Researcher: An arginine near the start of the target's chain sits between two acidic side chains from a helix of the binder. The target is listed as Cytosolic protein, and this may be one domain of it. The binder is an 84-residue minibinder.

Target sequence: MSERFFLYDDLEETKTRFVSFMGENQRFDLAIIQSSRYYGKQLVLDIQGSRFAIIGPDDLKEEGYLEFAFKLSEEDAEELRSFLYEMI

Starting binder: MKVTNYLYLLKMKDTNETKLAVKRYGDTDEPPGDGSLDVFNSLEEIEEEEGEEIVEDVKEIMEELGISEDDIESYIILKFVEEQ

Computed backbone of the complex, before any changes:
Amino acid sequence: MSERFFLYDDLEETKTRFVSFMGENQRFDLAIIQSSRYYGKQLVLDIQGSRFAIIGPDDLKEEGYLEFAFKLSEEDAEELRSFLYEMI
Amino acid sequence: MKVTNYLYLLKMKDTNETKLAVKRYGDTDEPPGDGSLDVFNSLEEIEEEEGEEIVEDVKEIMEELGISEDDIESYIILKFVEEQ
Repeated sequence: MSERFFLYDDLEETKTRFVSFMGENQRFDLAIIQSSRYYGKQLVLDIQGSRFAIIGPDDLKEEGYLEFAFKLSEEDAEELRSFLYEMI
Repeated sequence: MKVTNYLYLLKMKDTNETKLAVKRYGDTDEPPGDGSLDVFNSLEEIEEEEGEEIVEDVKEIMEELGISEDDIESYIILKFVEEQ
């Protein structure tokens, strides 16, 4: 018997972009979801790495953020950052 | 208080559209952590890996949206804990 204690739900239709690109060391399979729930940011899923983050423009500027959030090397994170600048 | 967020993303067949539902639960036993992202192809897989309660959440969402399994390509479930 689960002890989940219901607080709130919300239902939203979103626009999602599923994209893949090949970096120098790995393929990136991403889902980028626009949601009003996360105003000013987007929900970014790294399907291959099974990680996600809620990312806005300020987060992309933060040194080390993508490395931490997606558990990526500096090189892989920079490739992702460059790509996300075009998408966010 | 810690709140567990379940984000259910239902990827529709034949479109680039994803339906997002958020269910939030007060959960005294959930540890803080990075969260999880899991992708499933059917309600059967969800029941096997996550349990019947998660299947019930998904079924409620599908009923509210008026969609069926035939409409859905995949189920993406995100789970994370945040402070309130």

Modeller: That arginine is target R4, bridged to binder E53 and D57. The binder's second strand pairs with the target backbone from F5 to T14, while its third and fourth strands cover target L43, L45 and F52. Nothing here is measured in a lab: the structures and the effect of each mutation are computed predictions.

Researcher: Does K19E in the binder make the association less stable?

Modeller: No, predicted stability is about the same. K19, on the second strand, forms a salt bridge with target E13. Glutamate still rests against E13 despite the like charge, suggesting that the bridge contributes little. The starting design remains the current lead.

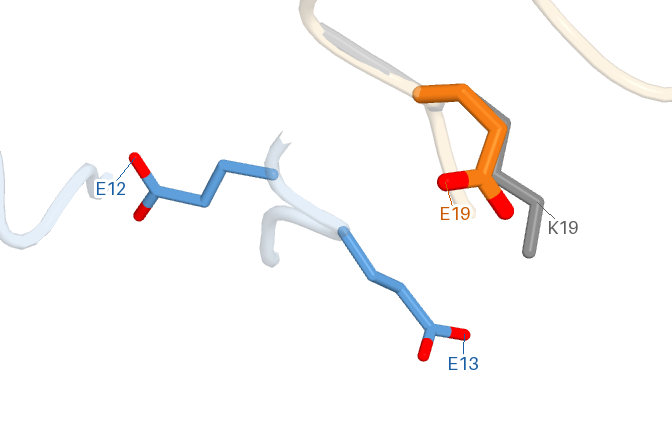
K19E beside target E12 and E13, with the old side chain gray, the new one orange and target residues blue. Throughout, dashed lines are the polar contacts of just the one model drawn; the discussion ignores those that don't recur across predictions.

Researcher: Tell me whether L78Y affects binding.

Modeller: It seems to: predicted binding weakens. L78, on the fourth strand, nestles against target L43, L45 and F52. Tyrosine may be too large or polar for that hydrophobic patch, but the modelled complex is too uncertain to show its contacts. Leucine stays.

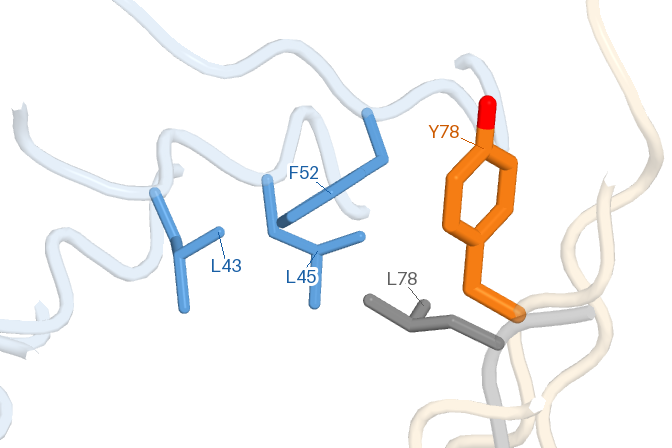
L78Y with target L43, L45 and F52.

Researcher: Does G26F compromise recognition of the target?

Modeller: No, modelled recognition is essentially unaffected. At the end of the second strand, glycine's backbone hydrogen bond with target F5 gives way to phenylalanine lying against target L7. The loss and gain may cancel, and the mutation is not kept.

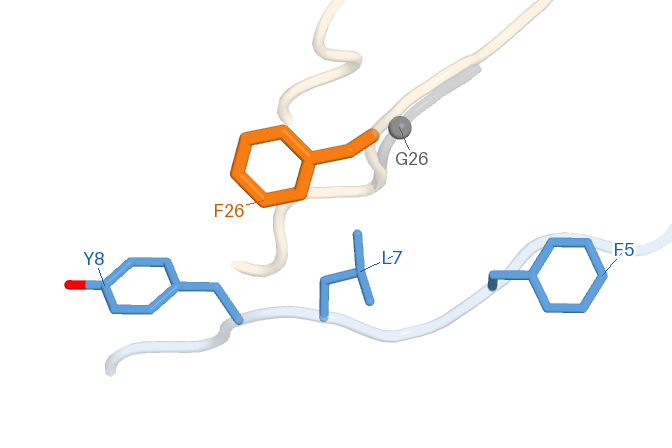
G26F with target F5, L7 and Y8.

Researcher: Does T18N destabilize the association?

Modeller: No, computed stability hardly changes. Asparagine preserves the second strand's backbone pairing with target T14, but loses threonine's additional bond to T14 and its hydrogen bond and packing with target T16. This design appears to tolerate those losses. The current lead keeps T18.

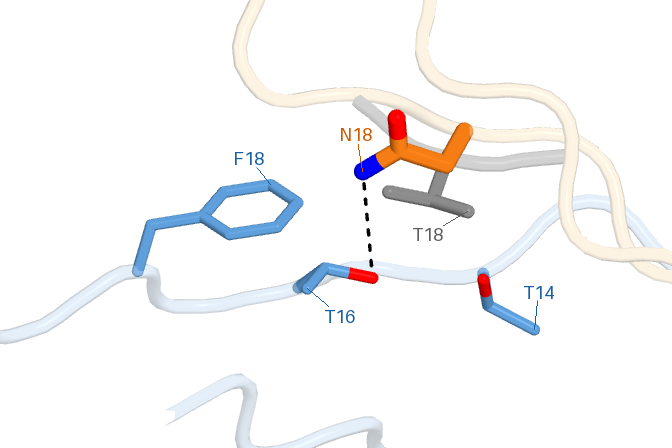
T18N with target T14, T16 and F18.

Researcher: Tell me whether G26I/D57W affects binding.

Modeller: It doesn't appear to in the prediction. I26 trades the backbone bond with target F5 for contact with target L7. On the second helix, W57 replaces a salt bridge to target R4 with packing against R4 and F6. Added packing may offset the lost polar bonds. Neither mutation is kept.

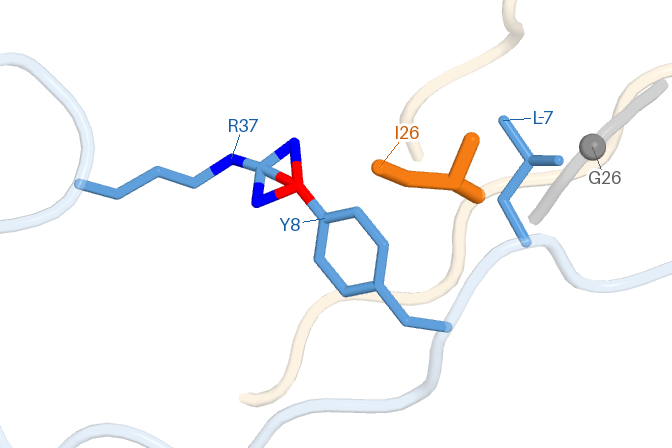
G26I with target L7, Y8 and R37, the old binder overlaid on the new pose.

Researcher: Does R24Q/E50Y compromise recognition?

Modeller: No, predicted recognition improves, and this variant becomes the current lead. On the second strand, R24 puts a positive charge near target R37. Glutamine removes it, keeps the backbone bonds with target L7 and Y8, and lies against both. Position 50, on the first helix, has no lasting target contact with either side chain. Relief of repulsion is a plausible reason, though neither mutation is tested alone.

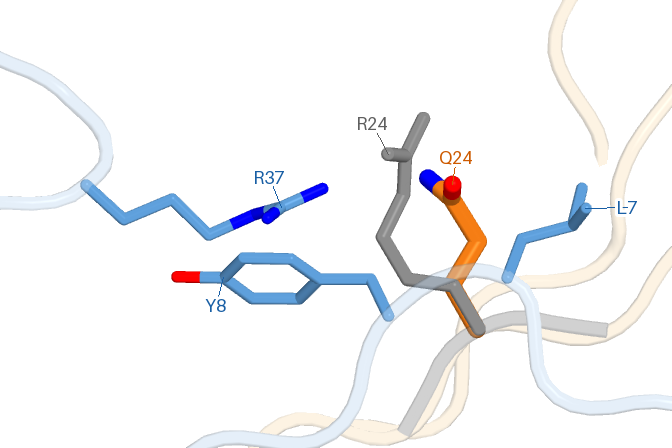
R24Q with target L7, Y8 and R37.

Researcher: Does E64N make the complex less stable?

Modeller: No, expected stability is similar. E64, on the second helix, leans on target L11, whereas the shorter asparagine only grazes it. That contact seems to matter little, and the current lead is unchanged.

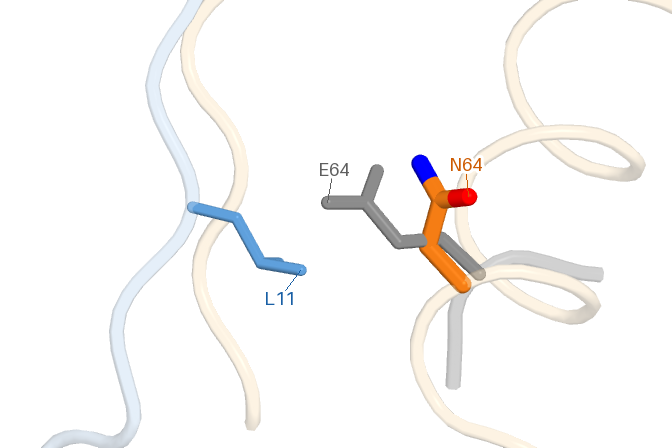
E64N with target L11.

Researcher: Tell me whether Q24I affects binding.

Modeller: It doesn't appear to: predicted binding holds level. Isoleucine retains the backbone bonds with target L7 and Y8 and the packing against Y8, while some contacts shift elsewhere. The amide therefore seems dispensable, though Q24 stays.

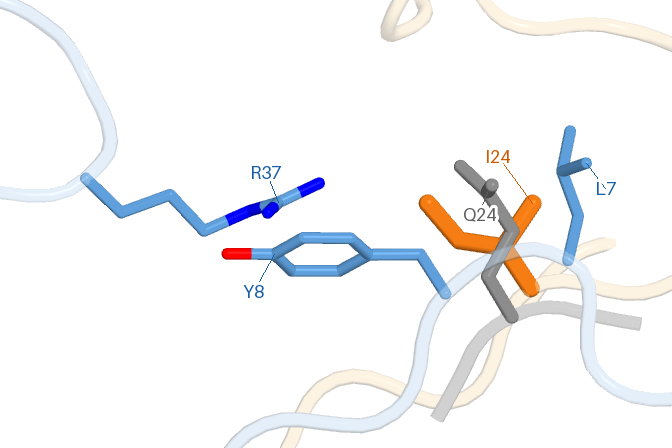
Q24I with target L7, Y8 and R37.

Researcher: Does Y25E compromise recognition?

Modeller: No, modelled recognition improves. In the current lead, Y25 on the second strand hydrogen-bonds to target R4 and lies against R4 and F6. Glutamate touches both and forms a salt bridge with R4, so a full negative charge probably suits that arginine better than a hydroxyl does. Y25E joins the current lead.

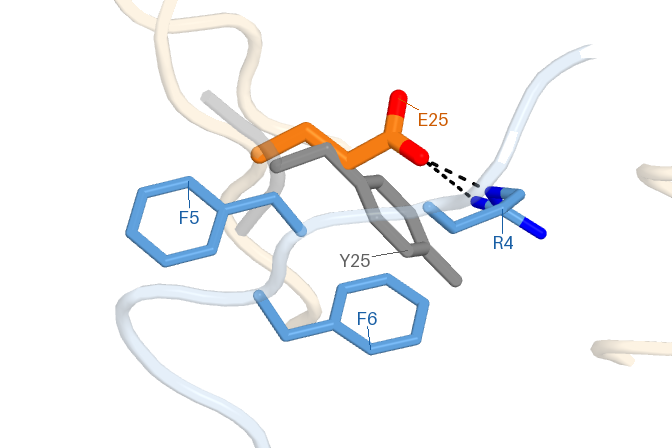
Y25E with target R4, F5 and F6.

Researcher: Does K19F make the association less stable?

Modeller: No, it is predicted to become far more stable. Phenylalanine gives up the salt bridge with target E13 and rests against that residue instead. Next door, binder T18 gains side-chain hydrogen bonds to target T14 and T16. The ring may settle this stretch of the paired strands. Simply removing lysine is an unlikely explanation, since K19E makes little difference. K19F is carried forward.

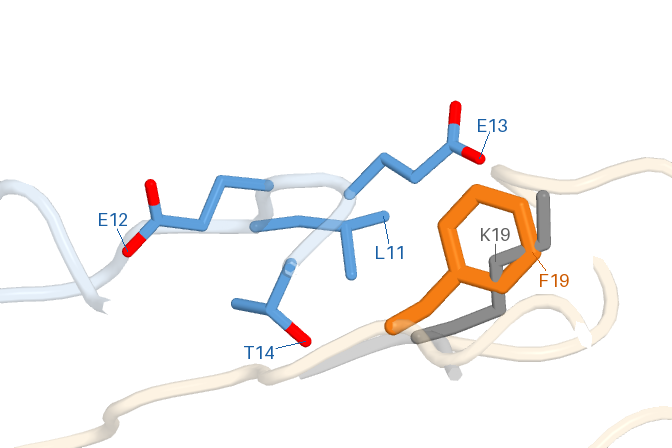
K19F with target L11, E12, E13 and T14.

Researcher: Tell me whether V3M/L7Q affects binding.

Modeller: It seems to: predicted binding weakens sharply. Both positions are on the first strand. Binder V3 brushes target L7, and methionine holds no stable contact. Binder L7 skims target Y38 and L43, whereas glutamine hydrogen-bonds to Y38. Elsewhere, binder V22 loses its packing with target Y8. A polar group may be costly beside this hydrophobic surface, but the two effects cannot be separated. Both mutations are dropped.

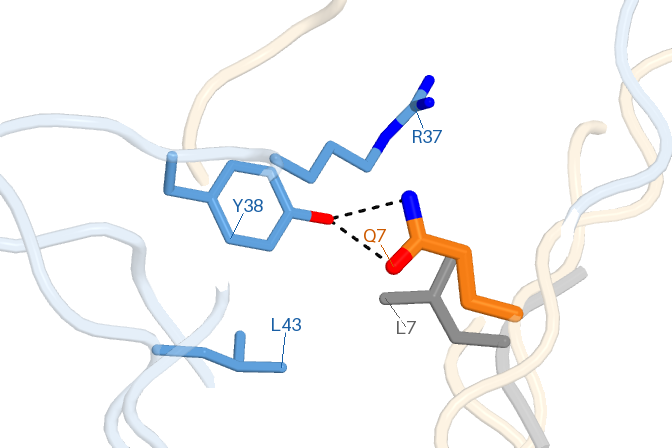
L7Q with target R37, Y38 and L43.

Researcher: Does E17G/Q24K compromise recognition?

Modeller: Yes, modelled recognition is severely compromised. G17 removes a like charge near target E13, but glycine may loosen the second strand. K24 brings positive charge back beside target R37 and loses both the backbone bonds with target L7 and Y8 and the packing against Y8. Either mutation could be responsible, and neither is kept.

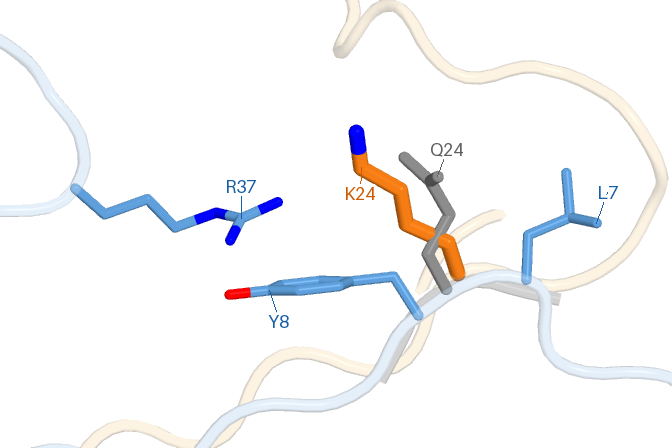
Q24K with target L7, Y8 and R37.

Researcher: Does D57E destabilize the complex?

Modeller: No, computed stability is about the same. The longer acid maintains the salt bridge to target R4 and also reaches target F6, with no evident benefit. D57 stays.

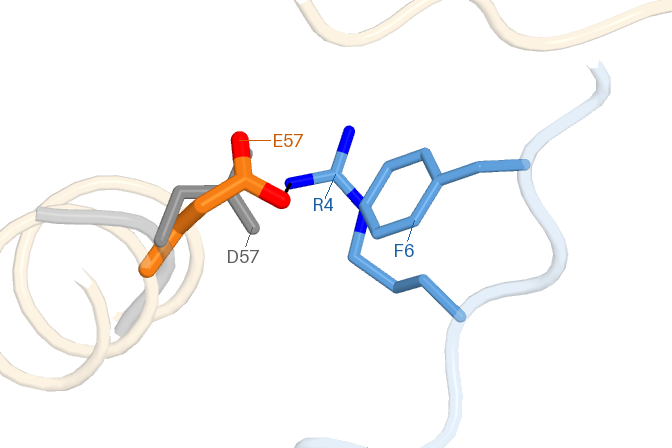
D57E with target R4 and F6.

Researcher: Tell me whether T18I affects binding.

Modeller: It seems to: predicted binding weakens greatly. Isoleucine keeps the backbone pairing with target T14 and the packing against target T16 and F18, but has no hydroxyl to bond with T14 and T16. T18N is tolerated in the starting design, so either polarity is what counts or these bonds matter more in the current lead. T18 stays.

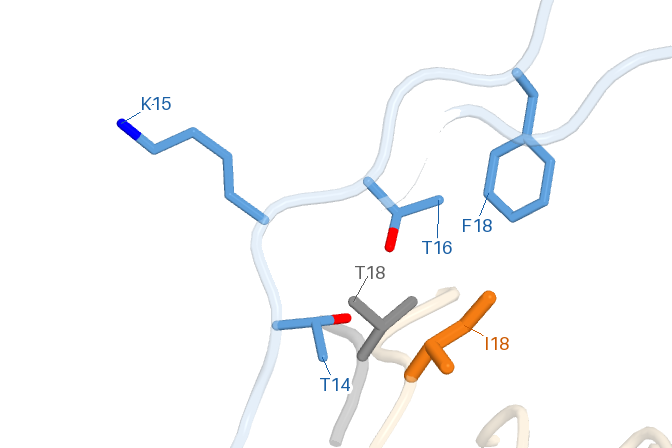
T18I with target T14, K15, T16 and F18.

Researcher: Does L20N/L78M compromise recognition?

Modeller: Yes, predicted recognition is much poorer. On the second strand, N20 retains leucine's backbone bond with target E12 and contact with target T14, and M78 still meets target L43, L45 and F52. Those contacts don't explain the drop, although salt bridges from binder D34 to target K71 and binder E53 to target R4 disappear. Neither mutation can be singled out, and both are dropped.

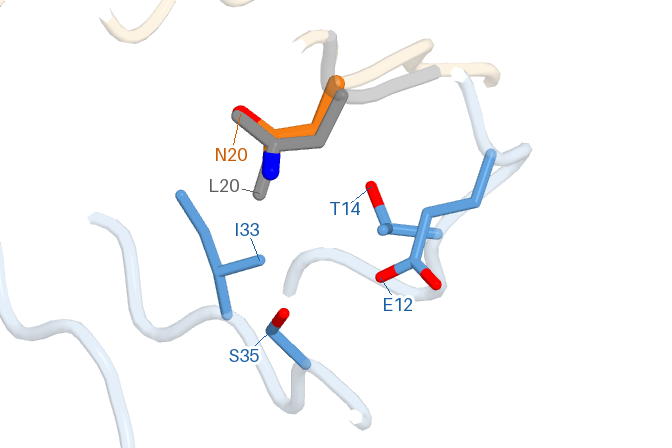
L20N with target E12, T14, I33 and S35.

Researcher: Does L37A make the association less stable?

Modeller: Yes, the modelled association is less stable. Binder L37, on the third strand, spans target L45, S50 and F52. Alanine reaches only target S50 and R51, and binder L78 also loses touch with L45. The small side chain probably leaves the hydrophobic patch underfilled, so leucine stays.

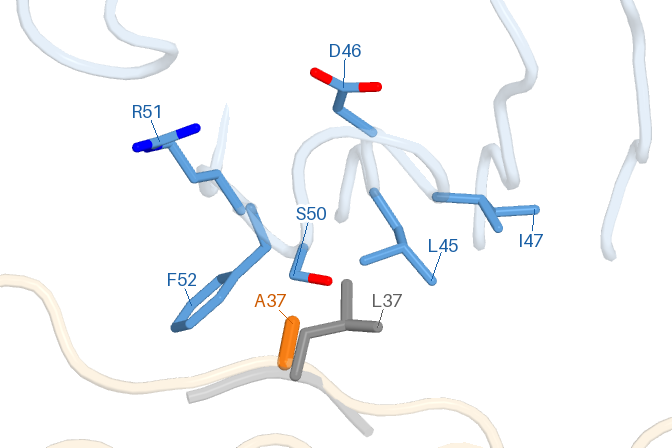
L37A with target L45, S50, R51 and F52.

Researcher: Tell me whether L78W affects binding.

Modeller: It seems to: computed binding weakens. Tryptophan still contacts target L43, L45 and F52, but binder L37 loses contact with F52. Together with L78Y, this suggests that large aromatic rings crowd the patch. The current lead keeps L78.

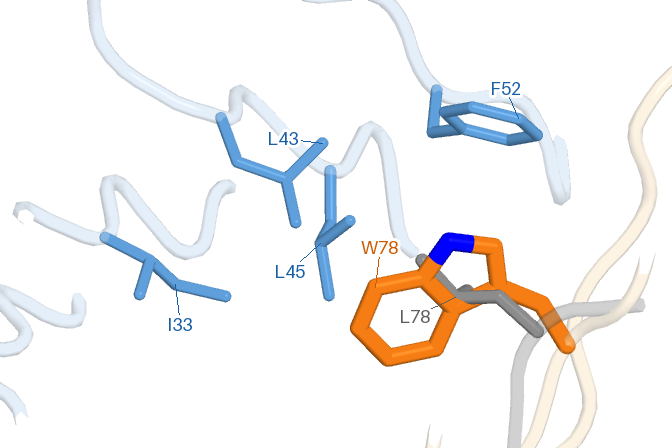
L78W with target I33, L43, L45 and F52.

Researcher: Does E53D compromise recognition?

Modeller: No, predicted recognition is about the same. On the second helix, the shorter aspartate still touches target R4 but loses the salt bridge. Binder E25 and D57 may supply enough negative charge there. E53 stays.

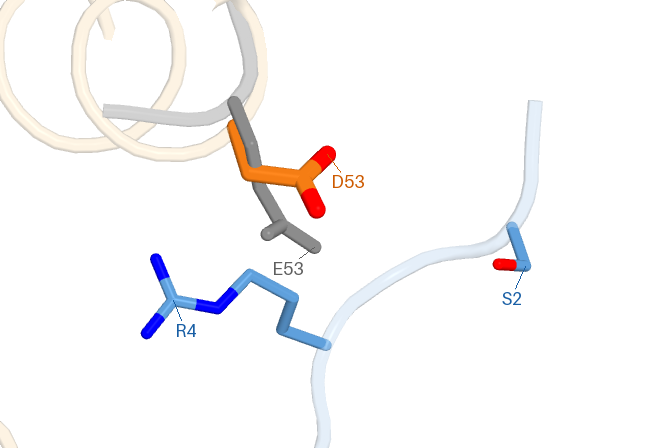
E53D with target S2 and R4.

Researcher: Does Q24M make the complex less stable?

Modeller: Yes, expected stability falls. Methionine keeps the backbone bonds with target L7 and Y8 but no longer lies against Y8, and binder L37 loses target F52. Isoleucine keeps the Y8 packing and is tolerated in an earlier lead, so that contact may be the difference. Q24 stays.

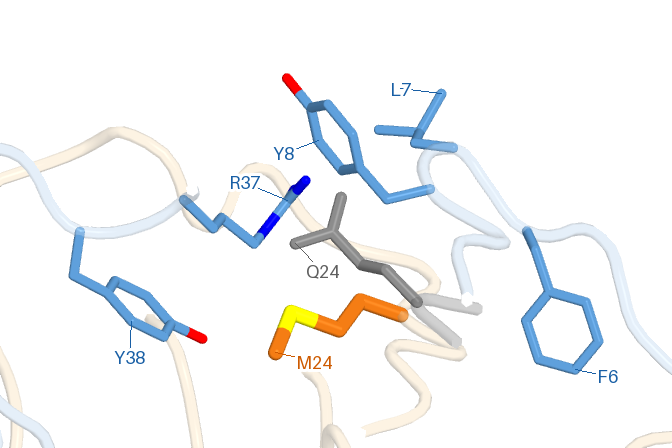
Q24M with target L7, Y8 and R37.

Researcher: Which design is best overall?

Modeller: The one carrying K19F/R24Q/Y25E/E50Y. It is predicted to bind far better than the start, with a confidently modelled interface.

Final binder: MKVTNYLYLLKMKDTNETFLAVKQEGDTDEPPGDGSLDVFNSLEEIEEEYGEEIVEDVKEIMEELGISEDDIESYIILKFVEEQ

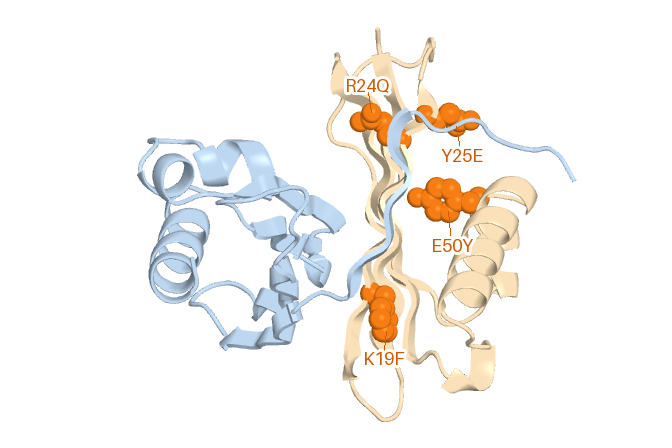
The final complex, with the target pale blue, the binder pale orange and side chains that differ from the start as orange spheres.

Researcher: What does this target want from a binder?

Modeller: The predictions favor a strand whose positions 18, 20, 22 and 24 pair with the target backbone from T14 back to L7. Along it, they favor a small polar side chain such as threonine at 18, phenylalanine at 19, and an uncharged residue at 24 that rests against target Y8, such as glutamine or isoleucine. Around target R4 they favor glutamate at binder 25, while the acids at 53 and 57 tolerate some change. Over target L43, L45 and F52, they favor leucines at binder 37 and 78, alongside I76 and F80.

In the binder, the predictions argue against isoleucine at 18, methionine at 24, alanine at 37 and large aromatics at 78. Positive charge at 24, glycine at 17 and polar replacements for the leucines at 7 and 20 also look unfavorable, though that evidence comes only from paired mutations.